User: How can a small binder grip a helical surface where acidic clusters lie beside exposed aromatic rings and scattered positive charges? The target is a CdiI immunity protein domain-containing protein from Pseudomonas, and the binder has 75 residues.

Target: MSDVWRLLSSTSFFEKLCASESDWDSVLDGREDEGFDQLWTSHHAALLATPLTPEMTEGITRLREHAFKEVFSISRNADLAGYVSDDVGLIAHHMAVEAPASWVNGLLESYVRGEFPHEPFIR

Starting binder: GRRELRKVKAAMLVDIYSGEFSPGKFEAAEAELRRRARRAVERGKLTEAEAREVVENLLETYRRAVELEAKRAAQ

The predicted pose of the binder on its target:
């Protein structure tokens, strides 16, 4: 929990992430792929069955704001900032409720490598 | 589709995080989001159920951002 939280709070992480691609419109269009989109939305829906405490909700909201601001400041791409912020929210929720290992862990591993996830297969 | 509505949410969040928020801006942003969602349904890009879900989720994100900013201002 705390190591992941520190990673997702760091500025250098977001600089590396934003530098990882040169054509963000093409990459973000890939997030509309039915396979990726269905995995994301189904895991989000499953996590909603386990609600967050007020403290967890506030912490995740702050983390999402931080991610949005960092990505927007670095890339000037509000669309990308929105996607990264939403991914951070999903990952943080997953970890806060100590969910069993799943596709969401693969999403986190992509970010740990400094890569924006846009393929349904996570290595 | 969904990406166009996400772009509206992203623009709204830029305004909130820059400190240019007011209650009137929230009402205008909600109306704009609902208008675009209605247009997406009329154009066959989303079903009514999909549009409702998207709008509700985006407004919840926006509401939480507003609450956090309000707490920060009270310091």

Expert: It has to match charges while covering the rings. Binder helix 1 brings R3, R6 and K9 to target aspartates, and L13, V14 and Y17 to target F68. Helix 3 lies along the target from T57 to K69. All structures and outcomes here are computed predictions, untested by experiment.

User: Which way do R6G and Y17D shift affinity?

Expert: Downward; predicted affinity drops sharply. In the parent sequence, R6 meets target Y83 and D86, while Y17 lies against target E65, F68 and K69. The mutant has no reliable pose, plausibly because it loses both a salt bridge and aromatic packing.

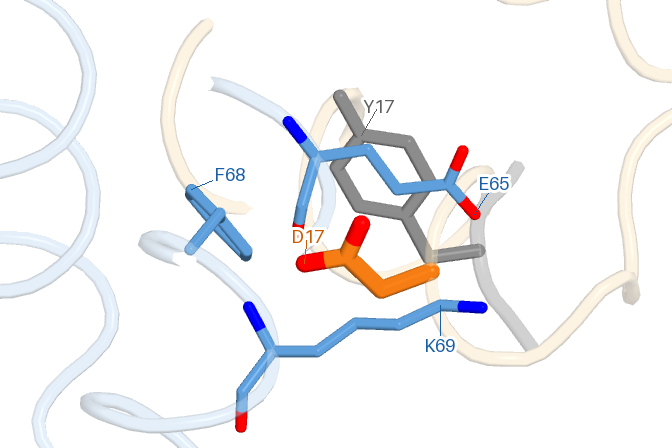
Y17D overlaid on the parent pose, with the old side chain gray, the new one orange, and target E65, F68 and K69 blue. Throughout, dashed lines are the polar contacts of just the one model drawn; only those that persist from model to model count as bonds in the text.

User: Would R3K with L13P make the binder better?

Expert: Probably not; it looks far worse. R3 normally pairs with target D25, D29 and D79, and L13 touches target F68, but this mutant cannot be placed confidently. Proline may disrupt helix 1, and lysine offers fewer hydrogen bonds than arginine.

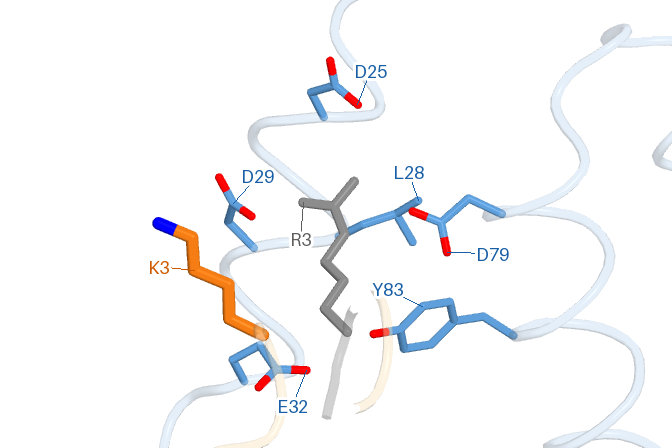
R3K overlaid on the parent pose, near target D25, D29 and D79.

User: Can you tell me whether L13K with Y17E improves affinity?

Expert: No, modelled affinity falls steeply. Both replacements put charge where hydrophobic side chains cover target F68, probably a poor match for its ring. No dependable pose emerges.

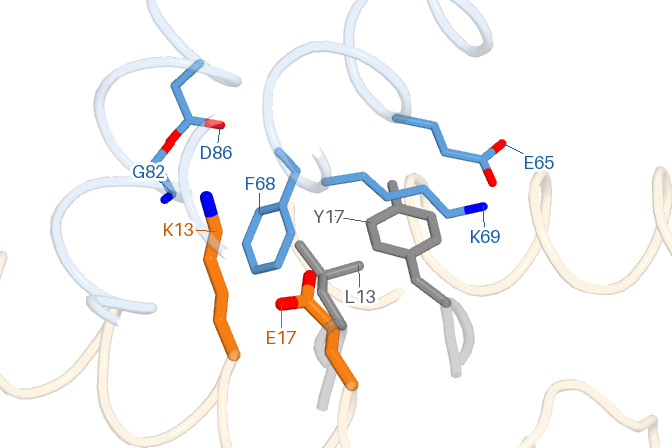
L13K and Y17E overlaid on the parent pose, near target E65, F68 and K69.

User: Predict how A49E and R64Q shift affinity.

Expert: In neither direction; affinity is likely unchanged. Binder position 64 trades packing against target T57 for a hydrogen bond to target T61, while position 49 stays outside the interface. The parent sequence stands.

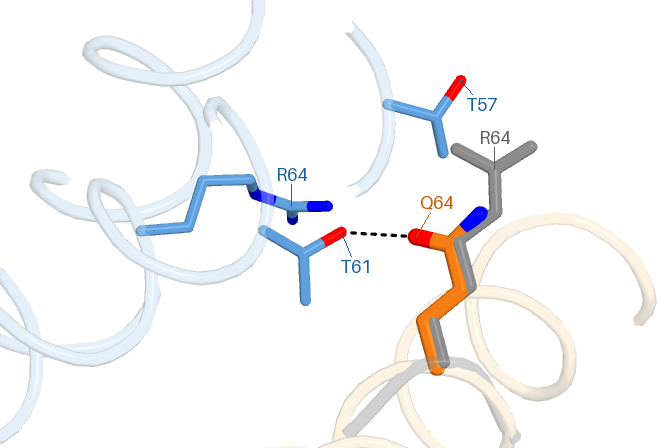
Binder R64Q with target T57, T61 and R64.

User: Would P23E and T61D make a better binder?

Expert: Probably, yes, and this mutant becomes the parent sequence. On helix 3, threonine only grazes target R64, whereas aspartate forms a salt bridge with it, despite nearby target D86. Binder R3 also gains contact with target Y83. Position 23, on helix 2, has no steady target contact but may contribute indirectly.

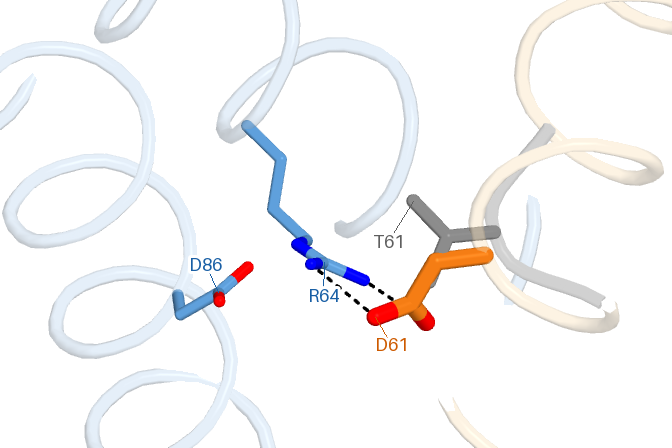
Binder T61D with target R64 and D86.

User: Do L68P and R72K improve affinity?

Expert: No, expected affinity drops greatly. L68's packing against target T61, R62 and E65 disappears, K72 finds no steady partner, and binder K71 loses its salt bridge to target E58. Proline probably distorts this end of helix 3.

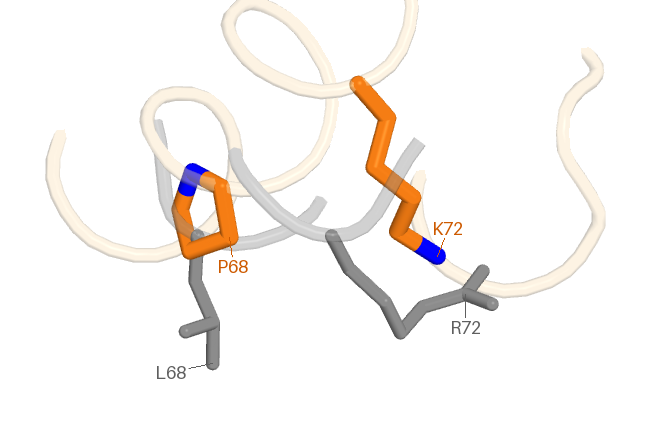
L68P and R72K, with the parent binder overlaid on the mutant's pose.

User: Where do G1D and L68F move affinity?

Expert: Downward, likely by a lot. F68 in the binder keeps leucine's partners, but K71's salt bridge goes. At the binder's tip, a backbone hydrogen bond to target E32 gives way to neighboring negative charges. Repulsion, bulk or both could be responsible.

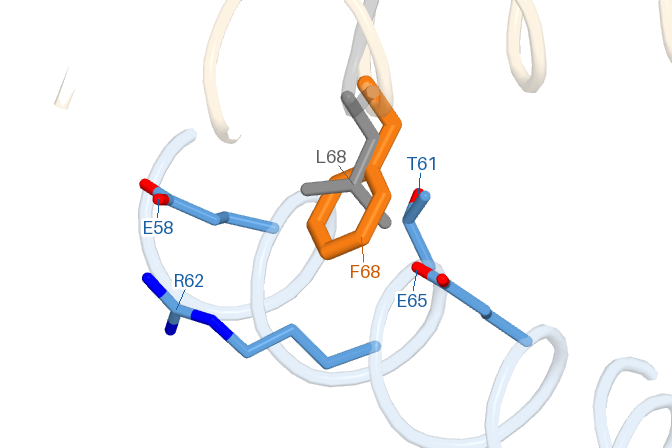
L68F with target E58, T61, R62 and E65.

User: Would R3M with V14M help?

Expert: Probably not; it looks much worse. M14 still touches target F68 and F72 and adds A78. M3 retains some packing but loses the salt bridges to target D25, D29 and D79, which seems the likelier cost.

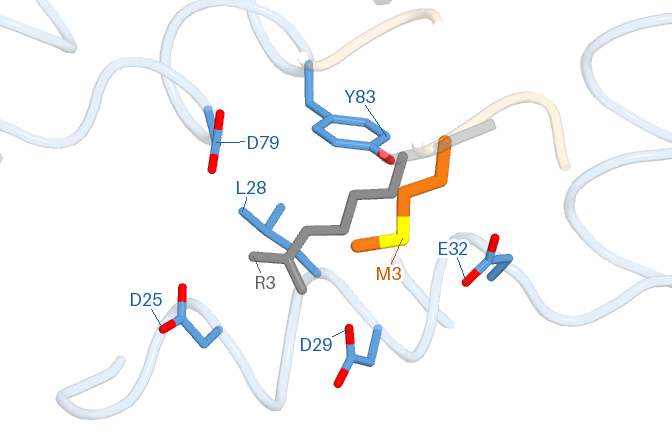
R3M with target D25, L28, D29, E32, D79 and Y83.

User: Does affinity improve with R2M and V14I?

Expert: No, predicted affinity is steady, so neither is kept. M2 loses the salt bridge to target D37 but still rests against it. I14 preserves the aromatic contacts and reaches target A78, suggesting room for a larger hydrophobic residue.

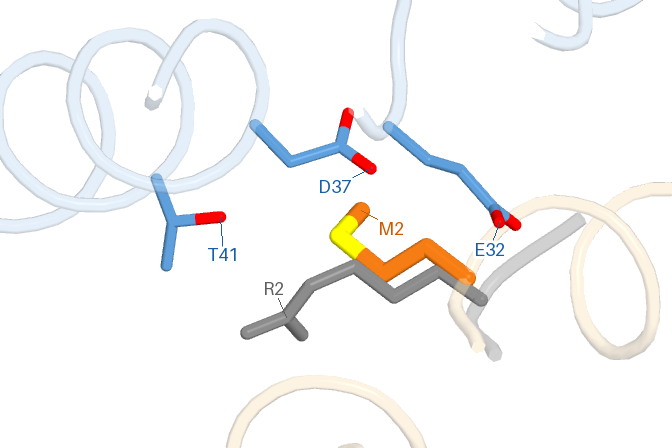
R2M with target E32, D37 and T41.

User: Predict the direction for G1K with V14N.

Expert: Downward; affinity likely drops. K1 keeps the backbone hydrogen bond to target E32. N14 still meets target F68 and F72, but burying a polar amide against those rings is probably costly.

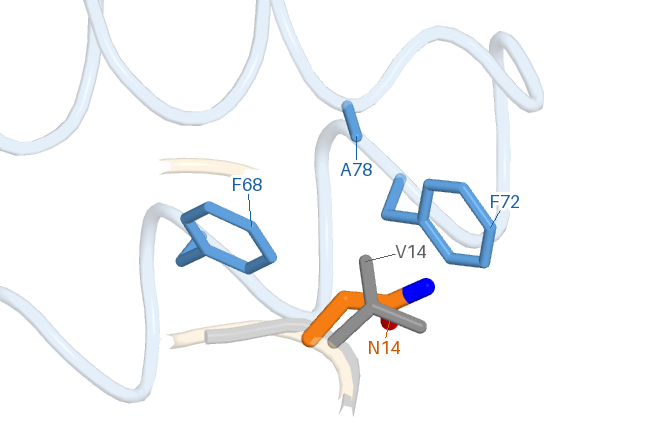
V14N with target F68, F72 and A78.

User: Is the binder better with R2Y and Y17D?

Expert: Probably not; it looks far worse, and its pose is uncertain. The replacements remove the charge that pairs with target D37 and the ring covering target F68. Aspartate might also repel target E65.

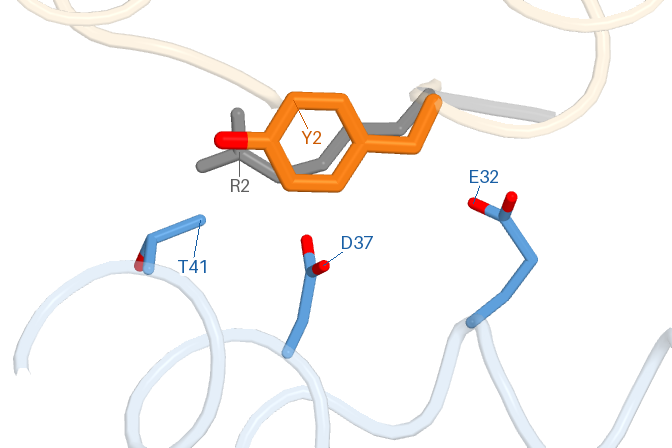
R2Y with target E32, D37 and T41.

User: Tell me whether A70R and R72E improve affinity.

Expert: Yes, computed affinity improves, and both join the parent sequence. R72 sits near the similarly charged target K69, whereas E72 forms a salt bridge with target R62, though target E65 is close. That exchange may explain the gain, but R70, with no steady target contact, could also matter.

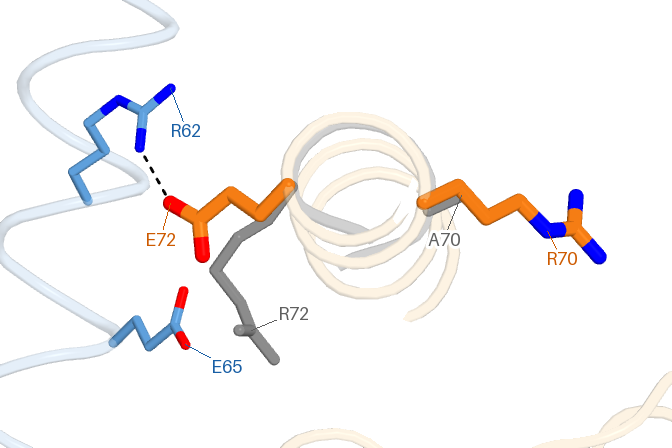
R72E and A70R with target R62 and E65.

User: Which way does affinity go with E4A and L68V?

Expert: Downward; it likely weakens. A4 merely brushes target E32, and V68 still meets target T61 and R62, so the contacts leave this unexplained. Valine's weaker preference for helices is one possibility.

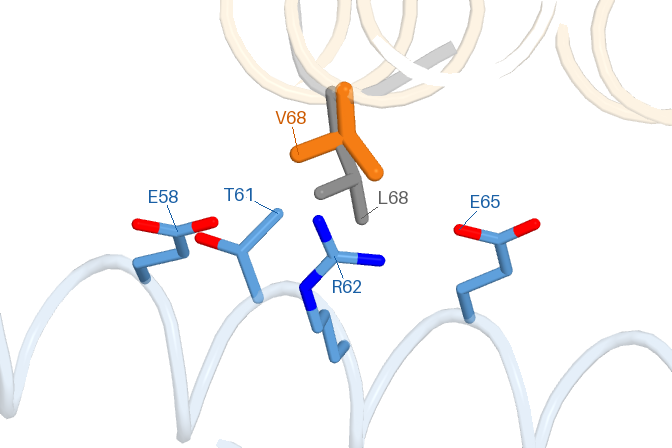
L68V with target E58, T61, R62 and E65.

User: Would D61T with R64Q improve the binder?

Expert: Probably not; it looks worse. Restoring threonine removes the salt bridge to target R64, while Q64 rests on target T57. Since R64Q appears harmless alongside A49E, losing D61 is the likelier cause.

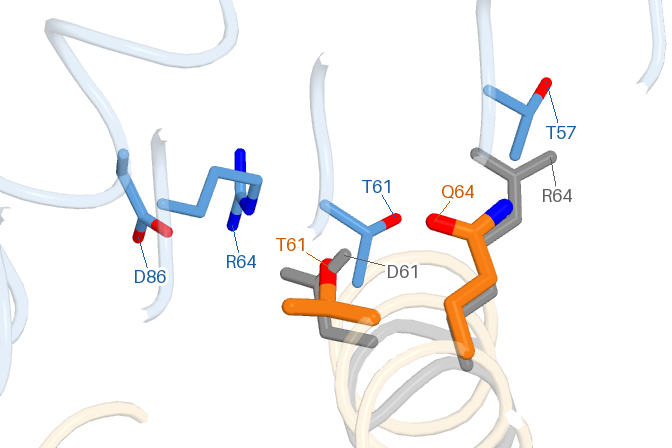
Binder D61T and R64Q with target T57, T61, R64 and D86.

User: Do A10R and E72N raise affinity?

Expert: No, predicted affinity falls sharply. Small A10 sits against target A78; arginine instead reaches target F68, G82 and Y83 and pairs with D86, which binder R6 relinquishes. N72 loses the salt bridge to target R62. Crowding and lost pairing may both count.

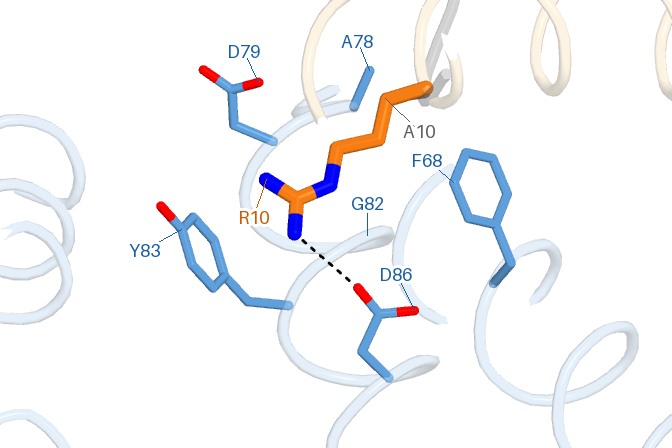
A10R with target F68, A78, G82, Y83 and D86.

User: How do R6A and L13H shift affinity?

Expert: Downward, with a large expected loss. A6 still touches target Y83 but cannot pair with D86, and H13 sets a more polar group against target F68. Either replacement could be responsible.

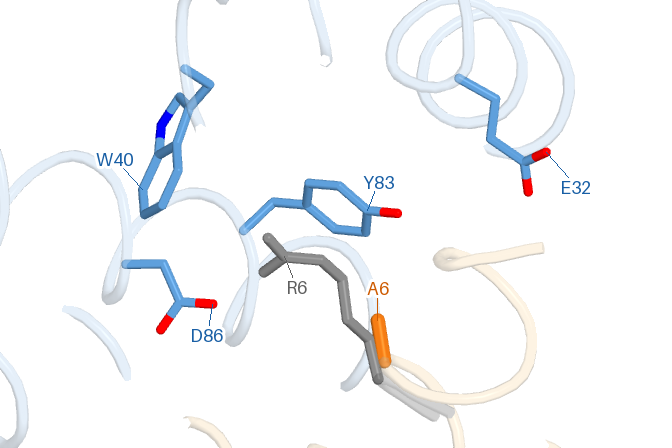
R6A with target E32, W40, Y83 and D86.

User: Would A40L and V54A make the binder better?

Expert: Probably, yes, and both are carried forward. Neither position, on helices 2 and 3 respectively, steadily touches the target before or after, though binder N57 now meets target H44. Altered packing within the binder is a possible explanation.

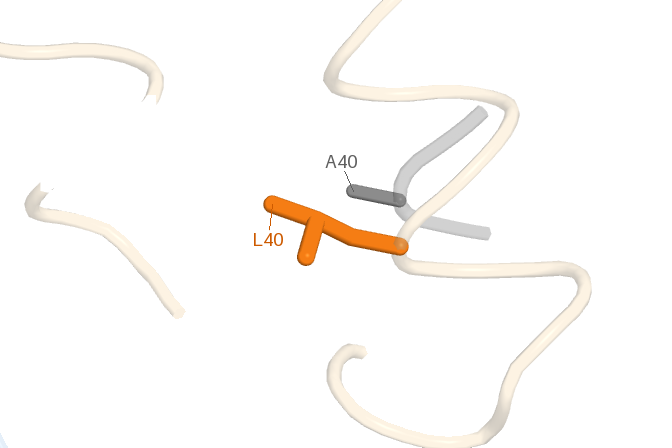
A40L, with no target residue near enough to draw.

User: Can you say whether Y62L with K71R improves affinity?

Expert: Yes, modelled affinity rises, making this the parent sequence. R71 keeps lysine's salt bridge to target E58, binder position 62 stays off the interface, and binder R6 now nears the positive target R31. These contacts offer no clear reason for the gain.

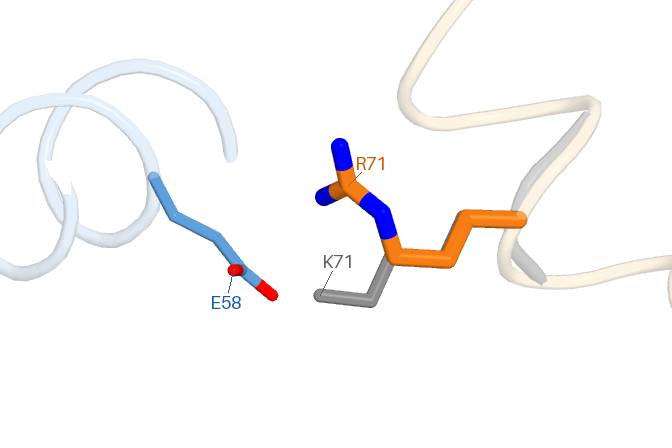
K71R with target E58.

User: Predict the shift from G1N and Y17V.

Expert: Downward; affinity likely drops. N1 loses the backbone hydrogen bond to target E32. V17 still meets target E65, F68 and K69, but presumably covers them less fully than tyrosine.

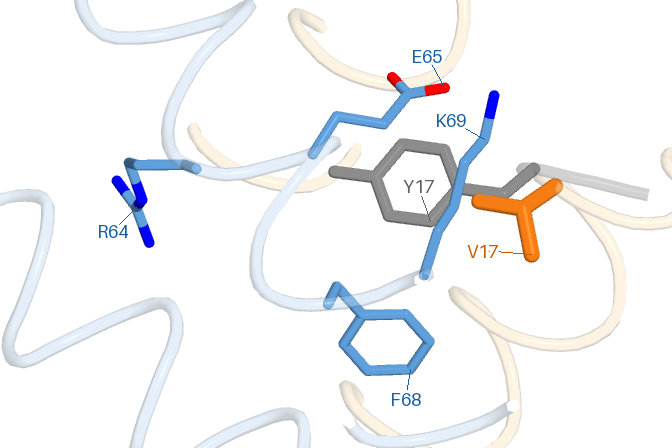
Y17V with target R64, E65, F68 and K69.

User: Which design comes out best overall?

Expert: The one carrying P23E, A40L, V54A, T61D, Y62L, A70R, K71R and R72E. It is predicted to be far better than the start, with a confidently modelled interface.

Final binder: GRRELRKVKAAMLVDIYSGEFSEGKFEAAEAELRRRARRLVERGKLTEAEAREAVENLLEDLRRAVELERREAAQ

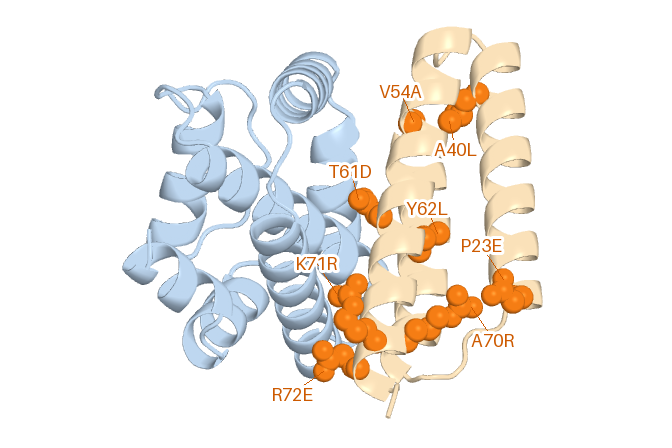
The final complex, with the target pale blue, the binder pale orange, and side chains that differ from the start as orange spheres.

User: What does this target want from a binder?

Expert: On binder helix 1, the predictions favor positive side chains facing acids: R3 at target D25, D29 and D79, and R6 and K9 at target D86. They also favor a small residue at 10 and hydrophobic cover for target F68 and F72, with leucine at 13, valine or isoleucine at 14, and tyrosine at 17.

On helix 3, they favor leucine at 68, acids at 61 and 72 facing target R64 and R62, and a positive residue at 71 facing target E58. Because replacements come in pairs, these individual preferences remain inferences. The predictions argue against proline in the contacting helices, charged or strongly polar groups on the aromatic patch, bulk at binder position 10, and stripping the charge from R3 or R6.